Client: Which surface of the protein-export chaperone SecB from Gluconacetobacter does this 67-residue minibinder cover?

The target sequence is: MTEGHAVDTISGAAAGPPASSPPPTPRALIVSQYVKSVAFAVPAAPGVHAAPKVLPVLTLDLDVDARQMDGSPTLFEVALTLRCRGNAAPAGQAPPAPVIFEADIAYASLVSLHDATPATLEALLLIEVPAMIFPAARNMLADLTREAGFAPVLMQPVDFSALYRARR

The starting binder is: GFRYLIEYDPEPADPDDPDSDLVLVRVHATAFDEDDEPVASAYREVILDASGGAIVVNDSFDWTPLN

This is the structural model for those sequences.
Amino acid sequence: MTEGHAVDTISGAAAGPPASSPPPTPRALIVSQYVKSVAFAVPAAPGVHAAPKVLPVLTLDLDVDARQMDGSPTLFEVALTLRCRGNAAPAGQAPPAPVIFEADIAYASLVSLHDATPATLEALLLIEVPAMIFPAARNMLADLTREAGFAPVLMQPVDFSALYRARR
Amino acid sequence: GFRYLIEYDPEPADPDDPDSDLVLVRVHATAFDEDDEPVASAYREVILDASGGAIVVNDSFDWTPLN
Repeated sequence: MTEGHAVDTISGAAAGPPASSPPPTPRALIVSQYVKSVAFAVPAAPGVHAAPKVLPVLTLDLDVDARQMDGSPTLFEVALTLRCRGNAAPAGQAPPAPVIFEADIAYASLVSLHDATPATLEALLLIEVPAMIFPAARNMLADLTREAGFAPVLMQPVDFSALYRARR
Repeated sequence: GFRYLIEYDPEPADPDDPDSDLVLVRVHATAFDEDDEPVASAYREVILDASGGAIVVNDSFDWTPLN
């Protein structure tokens, strides 16, 4: 956490620059955001629309990956892969429940890192950038499920910091 | 990279009131490392009002490490 509270009113340095100057804050700047791929299918249509409504069991698989652009120390692609399946019954039943709908969204950003260190690099790429671009991927999922004639699946914000810590 | 998998398993919140729009959702989450090994899990329950026409899912979890 780089939230250290600097007391900026202290200007007591006698011979050099003021000691109160804050260090550079590591940053990631969005160069571009883009869809890499979208796949969506409703295997249960049309029958699902002619039957009484049933709340689907939802499976969400979110993958976060980052890769460095060739020949650049500061350019990275951060990609979110969001896979959502709606099923008629919980997994593990025999026979397995039919899939109602399935979505596979790959959404990414090219980012430029500034003032990053080896210690802060992962937090920028795996926490901050995913949080910045996630709303677009989330809205695509909601739009697809709505256009398929279902109640839209709307994800709340993801706590990427908690996910990152869970893997340590 | 990292990955996580979340399952939302709904059931009626009140089995004695089949017309209720309240749904109990059991949420199971698993976090994976870069070798696709499970390293943490979480569980939560939430009651949702399904009458609103959108399935609002909450991804805030208290993760428990897997040994």

Consultant: It covers two target strands, their adjoining loops and a neighboring helical patch. The binder's first and fourth strands each pair with a target strand through backbone hydrogen bonds. These structures, and every verdict on stronger, weaker or unchanged binding, are computed rather than measured. Each design is compared with its parent, the best design up to that point.

Client: Binder Phe2 lies against target Val64, Leu126, Phe160, Leu163 and Arg167, and binder Ile55 against target Pro56 and Leu58. Tell me whether F2M with I55L affects binding.

Consultant: It seems to: predicted binding improves, and both changes are kept. Met2 retains those neighbors and adds target Tyr164. Binder Leu55 trades target Leu58 for target Leu55, keeping its backbone bonds to target Pro152 and Leu154. Either hydrophobic replacement might fit better, but this design cannot separate them.

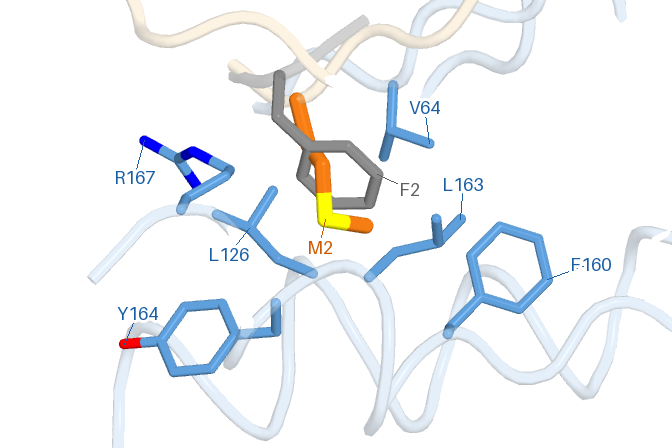
F2M is shown with the old side chain in gray, the new one in orange, and target Val64, Leu126, Phe160, Leu163, Tyr164 and Arg167 in blue. Here and below, any dashes link polar atoms that lie close in one sampled model; a bond that most other predictions lack is treated as absent in the text.

Client: Asn58, in a binder loop, only grazes target Gln156. True or false: relative to the parent, N58P would favor binding.

Consultant: True, as modelled, so N58P is carried forward. Proline makes the same glancing contact, which leaves the gain unexplained by contacts. Its ring restricts the backbone and may steady the loop leaving the fourth strand.

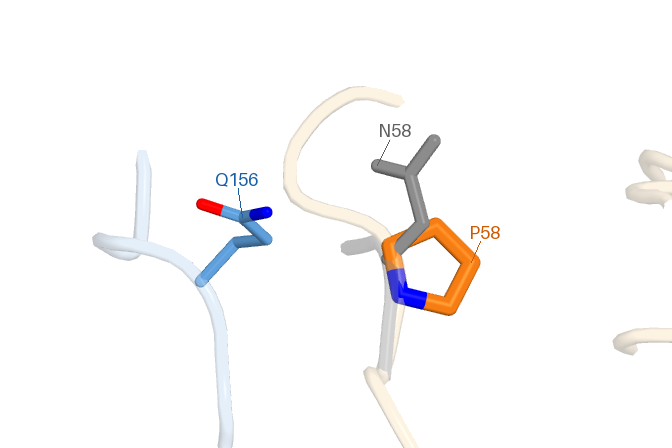
N58P is shown beside target Gln156.

Client: On the binder's first strand, Tyr8 touches target Leu58 and pairs with its backbone, while Pro10 rests on target Leu55, Pro56 and Val57. What's Y8R with P10I likely to do to binding?

Consultant: Likely diminish it, by a large predicted margin, so the parent stays. No reliable bound arrangement emerges, so there are no new contacts to describe. Placing a charge near hydrophobic residues or losing proline's rigid shape could be responsible, but neither change can be singled out.

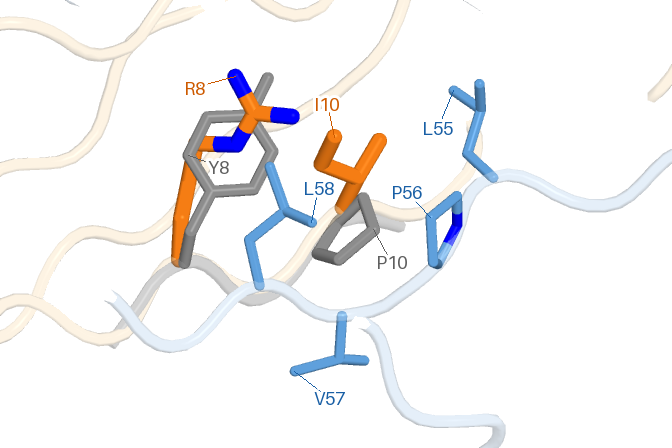
Y8R and P10I are shown with target Leu55, Pro56, Val57 and Leu58.

Client: Glu7, on the same binder strand, brushes target Leu58 and Thr59. Does E7K give better affinity than the parent has?

Consultant: No, about equal predicted affinity, and the change is not kept. Lys7 reaches target Val57, and a few contacts shift elsewhere. Tolerance of a charge reversal suggests that charge matters little here.

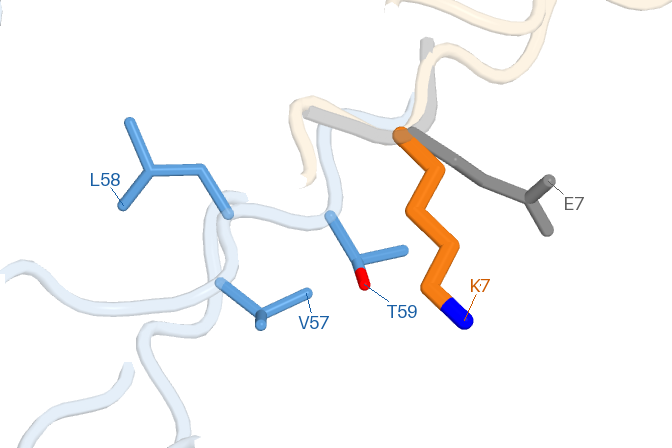
E7K is shown near target Val57, Leu58 and Thr59.

Client: Binder Tyr4, also on the first strand, pairs with the backbone of target Leu62 and contacts that residue along with target Val158 and Leu163. Judge the Y4L design: does binding drop?

Consultant: No, predicted binding climbs sharply, and this becomes the parent. Leu4 keeps the backbone bond and touches target Val158 and Leu163, but no longer nestles against Leu62. Contacts are also lost elsewhere, so added contact cannot explain the gain. A smaller side chain without a polar hydroxyl may suit this hydrophobic patch better.

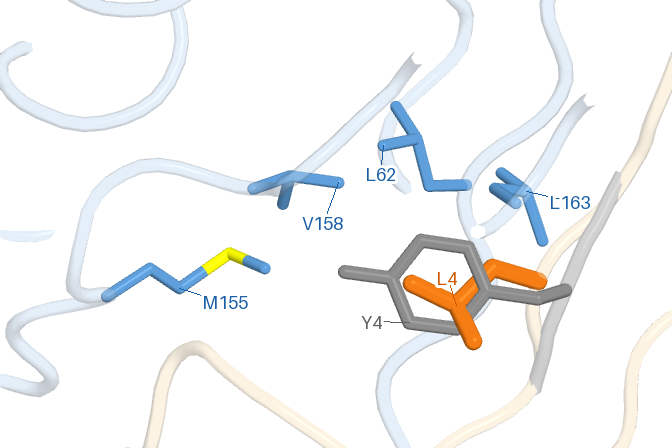
Y4L is shown among target Leu62, Met155, Val158 and Leu163.

Client: Asp59, in the loop after the binder's fourth strand, leans on target Gln156. What's the binding outcome of D59A?

Consultant: A predicted improvement, which is carried forward. Ala59 sits against target Val158, binder Ser60 gains hydrogen bonds to the backbone of target Pro157 and Asp159, and binder Trp63 regains contact with target Leu163. A methyl group probably settles beside valine more easily than a carboxylate, which prefers water.

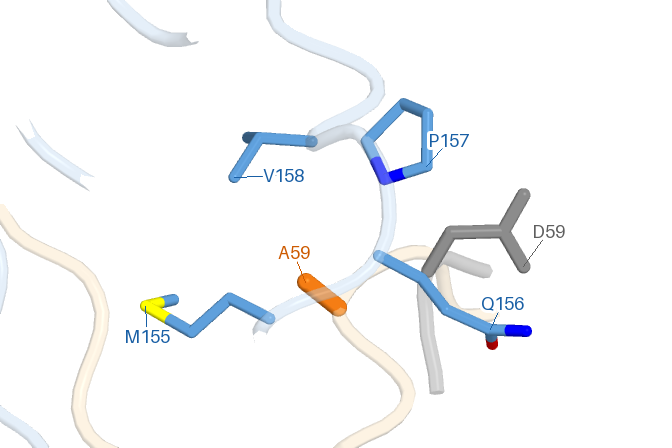
D59A is shown with target Met155, Gln156, Pro157 and Val158.

Client: With binder Ala59 now against target Val158, tell me whether A59N affects binding.

Consultant: It seems to: computed binding weakens, so alanine stays. Asn59 touches target Gln156, Pro157 and Val158 and hydrogen-bonds to the Pro157 backbone, while the contacts just gained by binder Ser60 and Trp63 disappear. The larger polar group may be awkward to accommodate, despite its new bond.

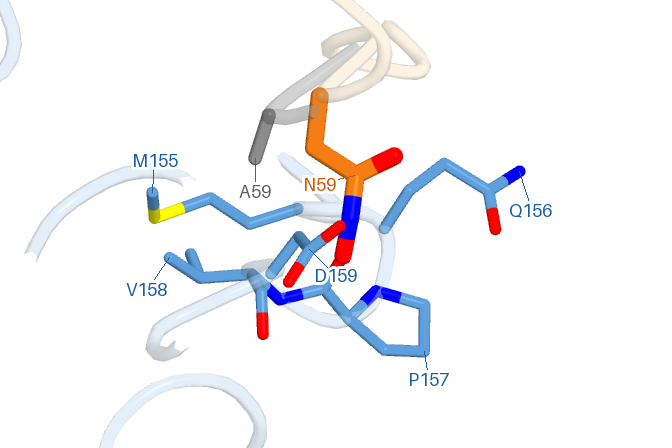
A59N is shown along the target stretch from Met155 to Asp159.

Client: Leu5, on the binder's first strand, contacts target Asp61. True or false: relative to the parent, L5T would favor binding.

Consultant: False; binding is expected to be unaffected, and the parent stands. Thr5 still touches target Asp61. Threonine suits strands, and leucine's hydrophobic bulk probably offers little beside an acidic residue.

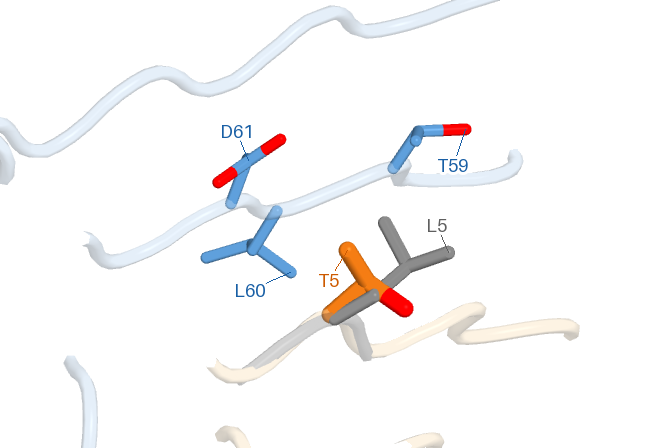
L5T is shown opposite target Thr59, Leu60 and Asp61.

Client: Starting again from binder Leu5 on target Asp61 and binder Ala59 on target Val158, what's L5T with A59F likely to do?

Consultant: Likely diminish binding, according to the prediction, so neither is kept. Thr5 holds its contact, and Phe59 reaches target Leu60, Met155 and Val158. However, binder Leu4 loses target Val158, and binder Val57 loses target Leu60 and Met155. Since L5T alone is neutral, the ring is the likelier cause, apparently displacing its own neighbors from the target.

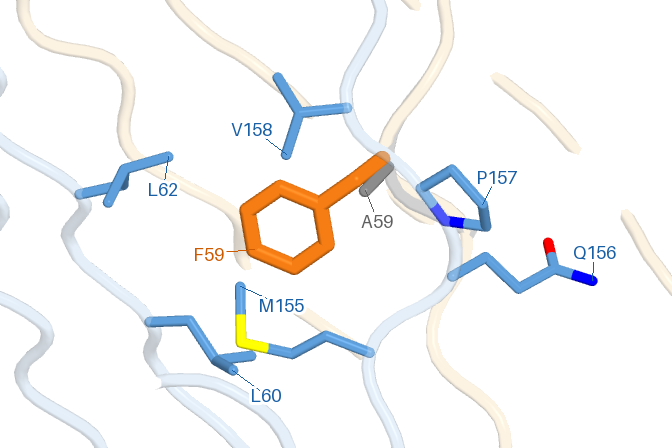
A59F is shown with target Leu60, Leu62 and Met155 through Val158.

Client: Binder Met2 touches target Val64, Leu126, Phe160, Leu163, Tyr164 and Arg167. Does M2F give better affinity than the parent has?

Consultant: No, about equal computed affinity, so methionine remains. Phe2 keeps all those partners except Tyr164, and the patch seems to accept either hydrophobic shape. This hints that I55L mattered more in the earlier pair, though the surrounding binder now differs.

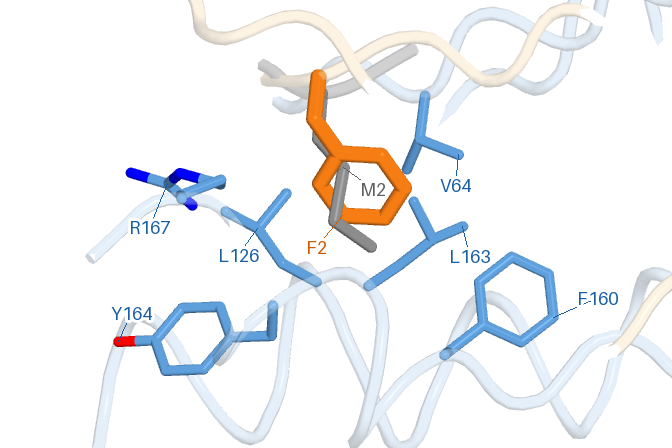
M2F is shown among target Val64, Leu126, Phe160, Leu163, Tyr164 and Arg167.

Client: Binder Glu7 makes only faint contact with target Leu58. Judge the E7D design: does binding drop?

Consultant: No, it holds steady in the prediction, and the parent is unchanged. Asp7 forms a hydrogen bond to target Thr59, which may merely replace one with water.

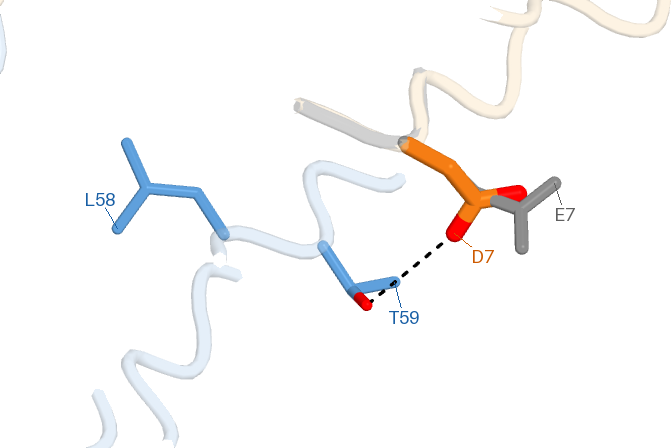
E7D is shown beside target Leu58 and Thr59.

Client: Binder Ala59 has target Val158 as its partner. What's the binding outcome of A59T?

Consultant: No meaningful shift is predicted, so alanine is retained. Thr59 touches target Met155, Gln156 and Val158 and hydrogen-bonds to the backbone of target Gln156 and Pro157. Binder Ser60 loses its bonds, as it does with Asn59, so that loss need not be costly. Compact threonine may fit well enough to compensate.

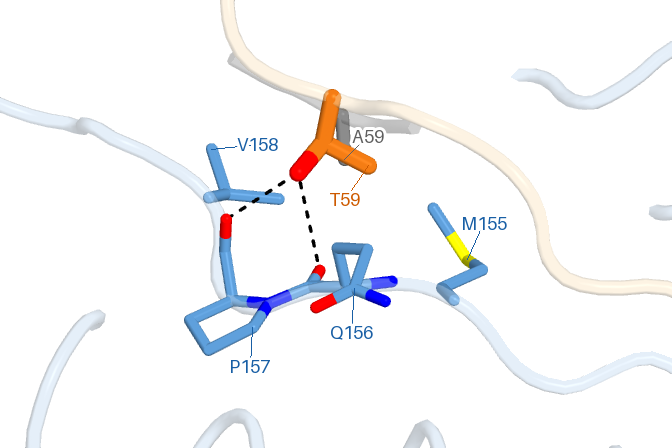
A59T is shown with target Met155, Gln156, Pro157 and Val158.

Client: Binder Tyr8 lies on target Leu58 and pairs with its backbone. Tell me whether Y8T affects binding.

Consultant: It doesn't appear to in the model, and the parent stays. Thr8 preserves both interactions and adds a side-chain hydrogen bond to the same backbone. The aromatic ring seems dispensable while the strands remain paired.

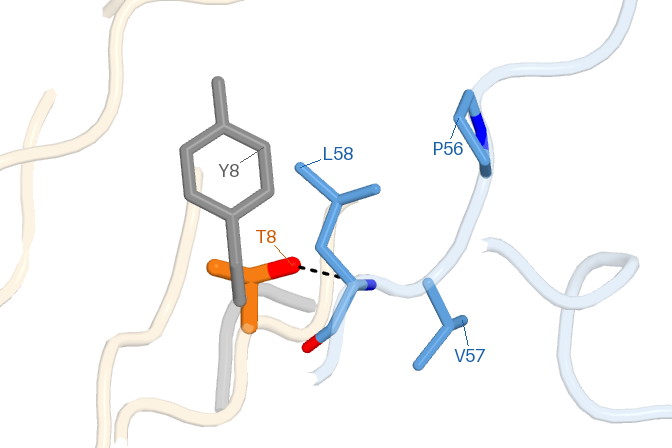
Y8T is shown near target Pro56, Val57 and Leu58.

Client: Binder Ser60 hydrogen-bonds to the backbone of target Pro157 and Asp159. True or false: relative to the parent, S60E would favor binding.

Consultant: False; predicted binding is unaffected, and serine stays. Glu60 gives up those bonds and rests against target Asp159. The contacts do not explain why this costs nothing, though a flexible glutamate might turn its charge toward water.

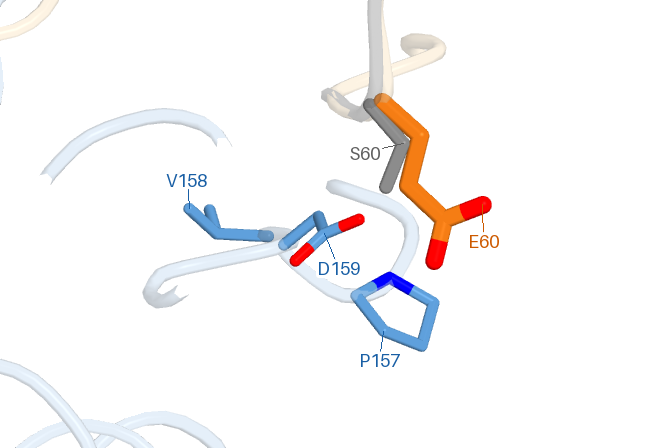
S60E is shown beside target Pro157, Val158 and Asp159.

Client: Binder Met2 sits between target Val64 and the helical patch that includes Phe160, while binder Glu7 skims target Leu58. What's M2L with E7D likely to do to binding?

Consultant: Likely nothing, as computed, so neither is adopted. Leu2 loses target Phe160 but keeps methionine's other partners, and Asp7 again bonds to target Thr59. Binder Glu34 presses against target Arg167 but also nears the like-charged target Glu122. Leucine appears to be another acceptable hydrophobic filling for this patch.

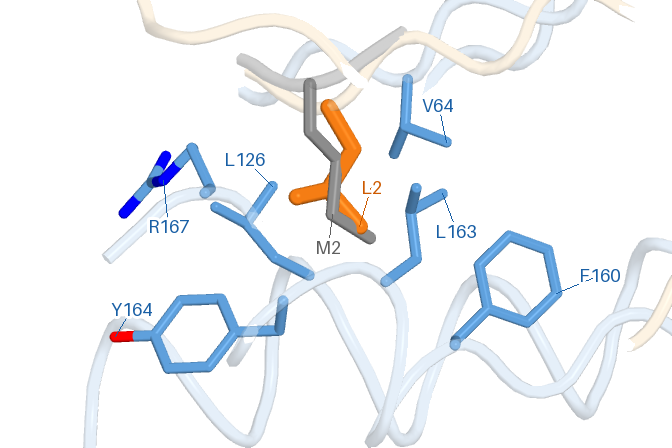
M2L is shown among target Val64, Leu126, Phe160, Leu163, Tyr164 and Arg167.

Client: Ala54, in the loop before the binder's fourth strand, hardly reaches target Ala151 and Pro152. Does A54G give better affinity than the parent has?

Consultant: No, about equal modelled affinity, and the parent is retained. Gly54 lightly touches both, plus target Leu154, suggesting that the methyl group contributes little.

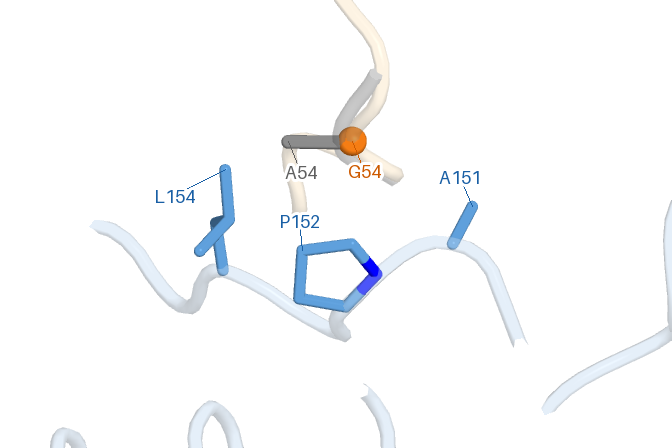
A54G is shown near target Ala151, Pro152 and Leu154.

Client: Which design ranks highest overall?

Consultant: The one carrying F2M, Y4L, I55L, N58P and D59A, which is predicted to bind far better than the start, with a confidently modelled interface.

Its sequence is: GMRLLIEYDPEPADPDDPDSDLVLVRVHATAFDEDDEPVASAYREVILDASGGALVVPASFDWTPLN

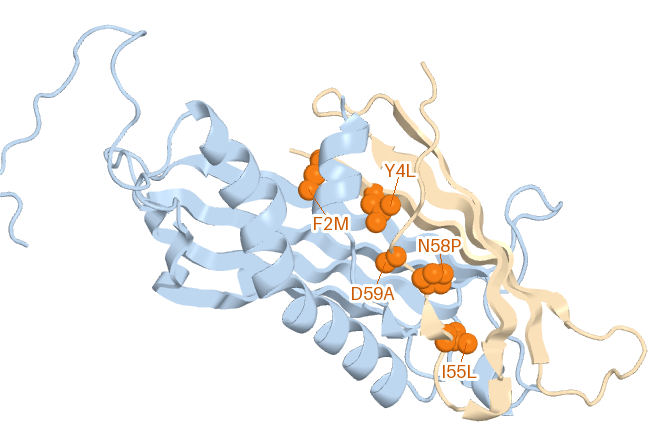
The whole final complex is shown with the target in pale blue, the binder in pale orange, and side chains that differ from the start as orange spheres.

Client: What does this target want from a binder?

Consultant: The predictions favor two paired strands supported by hydrophobic side chains. Binder positions 2, 4, 6 and 8 make backbone bonds to target Val64, Leu62, Leu60 and Leu58, while binder positions 55 and 57 pair with target Pro152, Leu154 and Gln156. Binder Trp63 covers part of the helical patch, and binder Arg3 and Glu34 form salt bridges with target Asp61 and Arg167, respectively.

On the binder, the clearest predicted preference is leucine over tyrosine at position 4. Position 2 accepts methionine, phenylalanine or leucine. Proline is favored at 58, a compact, uncharged alanine or threonine at 59, and possibly leucine at 55. Positions 5, 7, 54 and 60 tolerate the replacements tried, and 8 accepts threonine. The predictions argue against aspartate, asparagine or phenylalanine at 59, against combining Y8R with P10I, and against assuming that an extra hydrogen bond or a bigger side chain will improve the fit.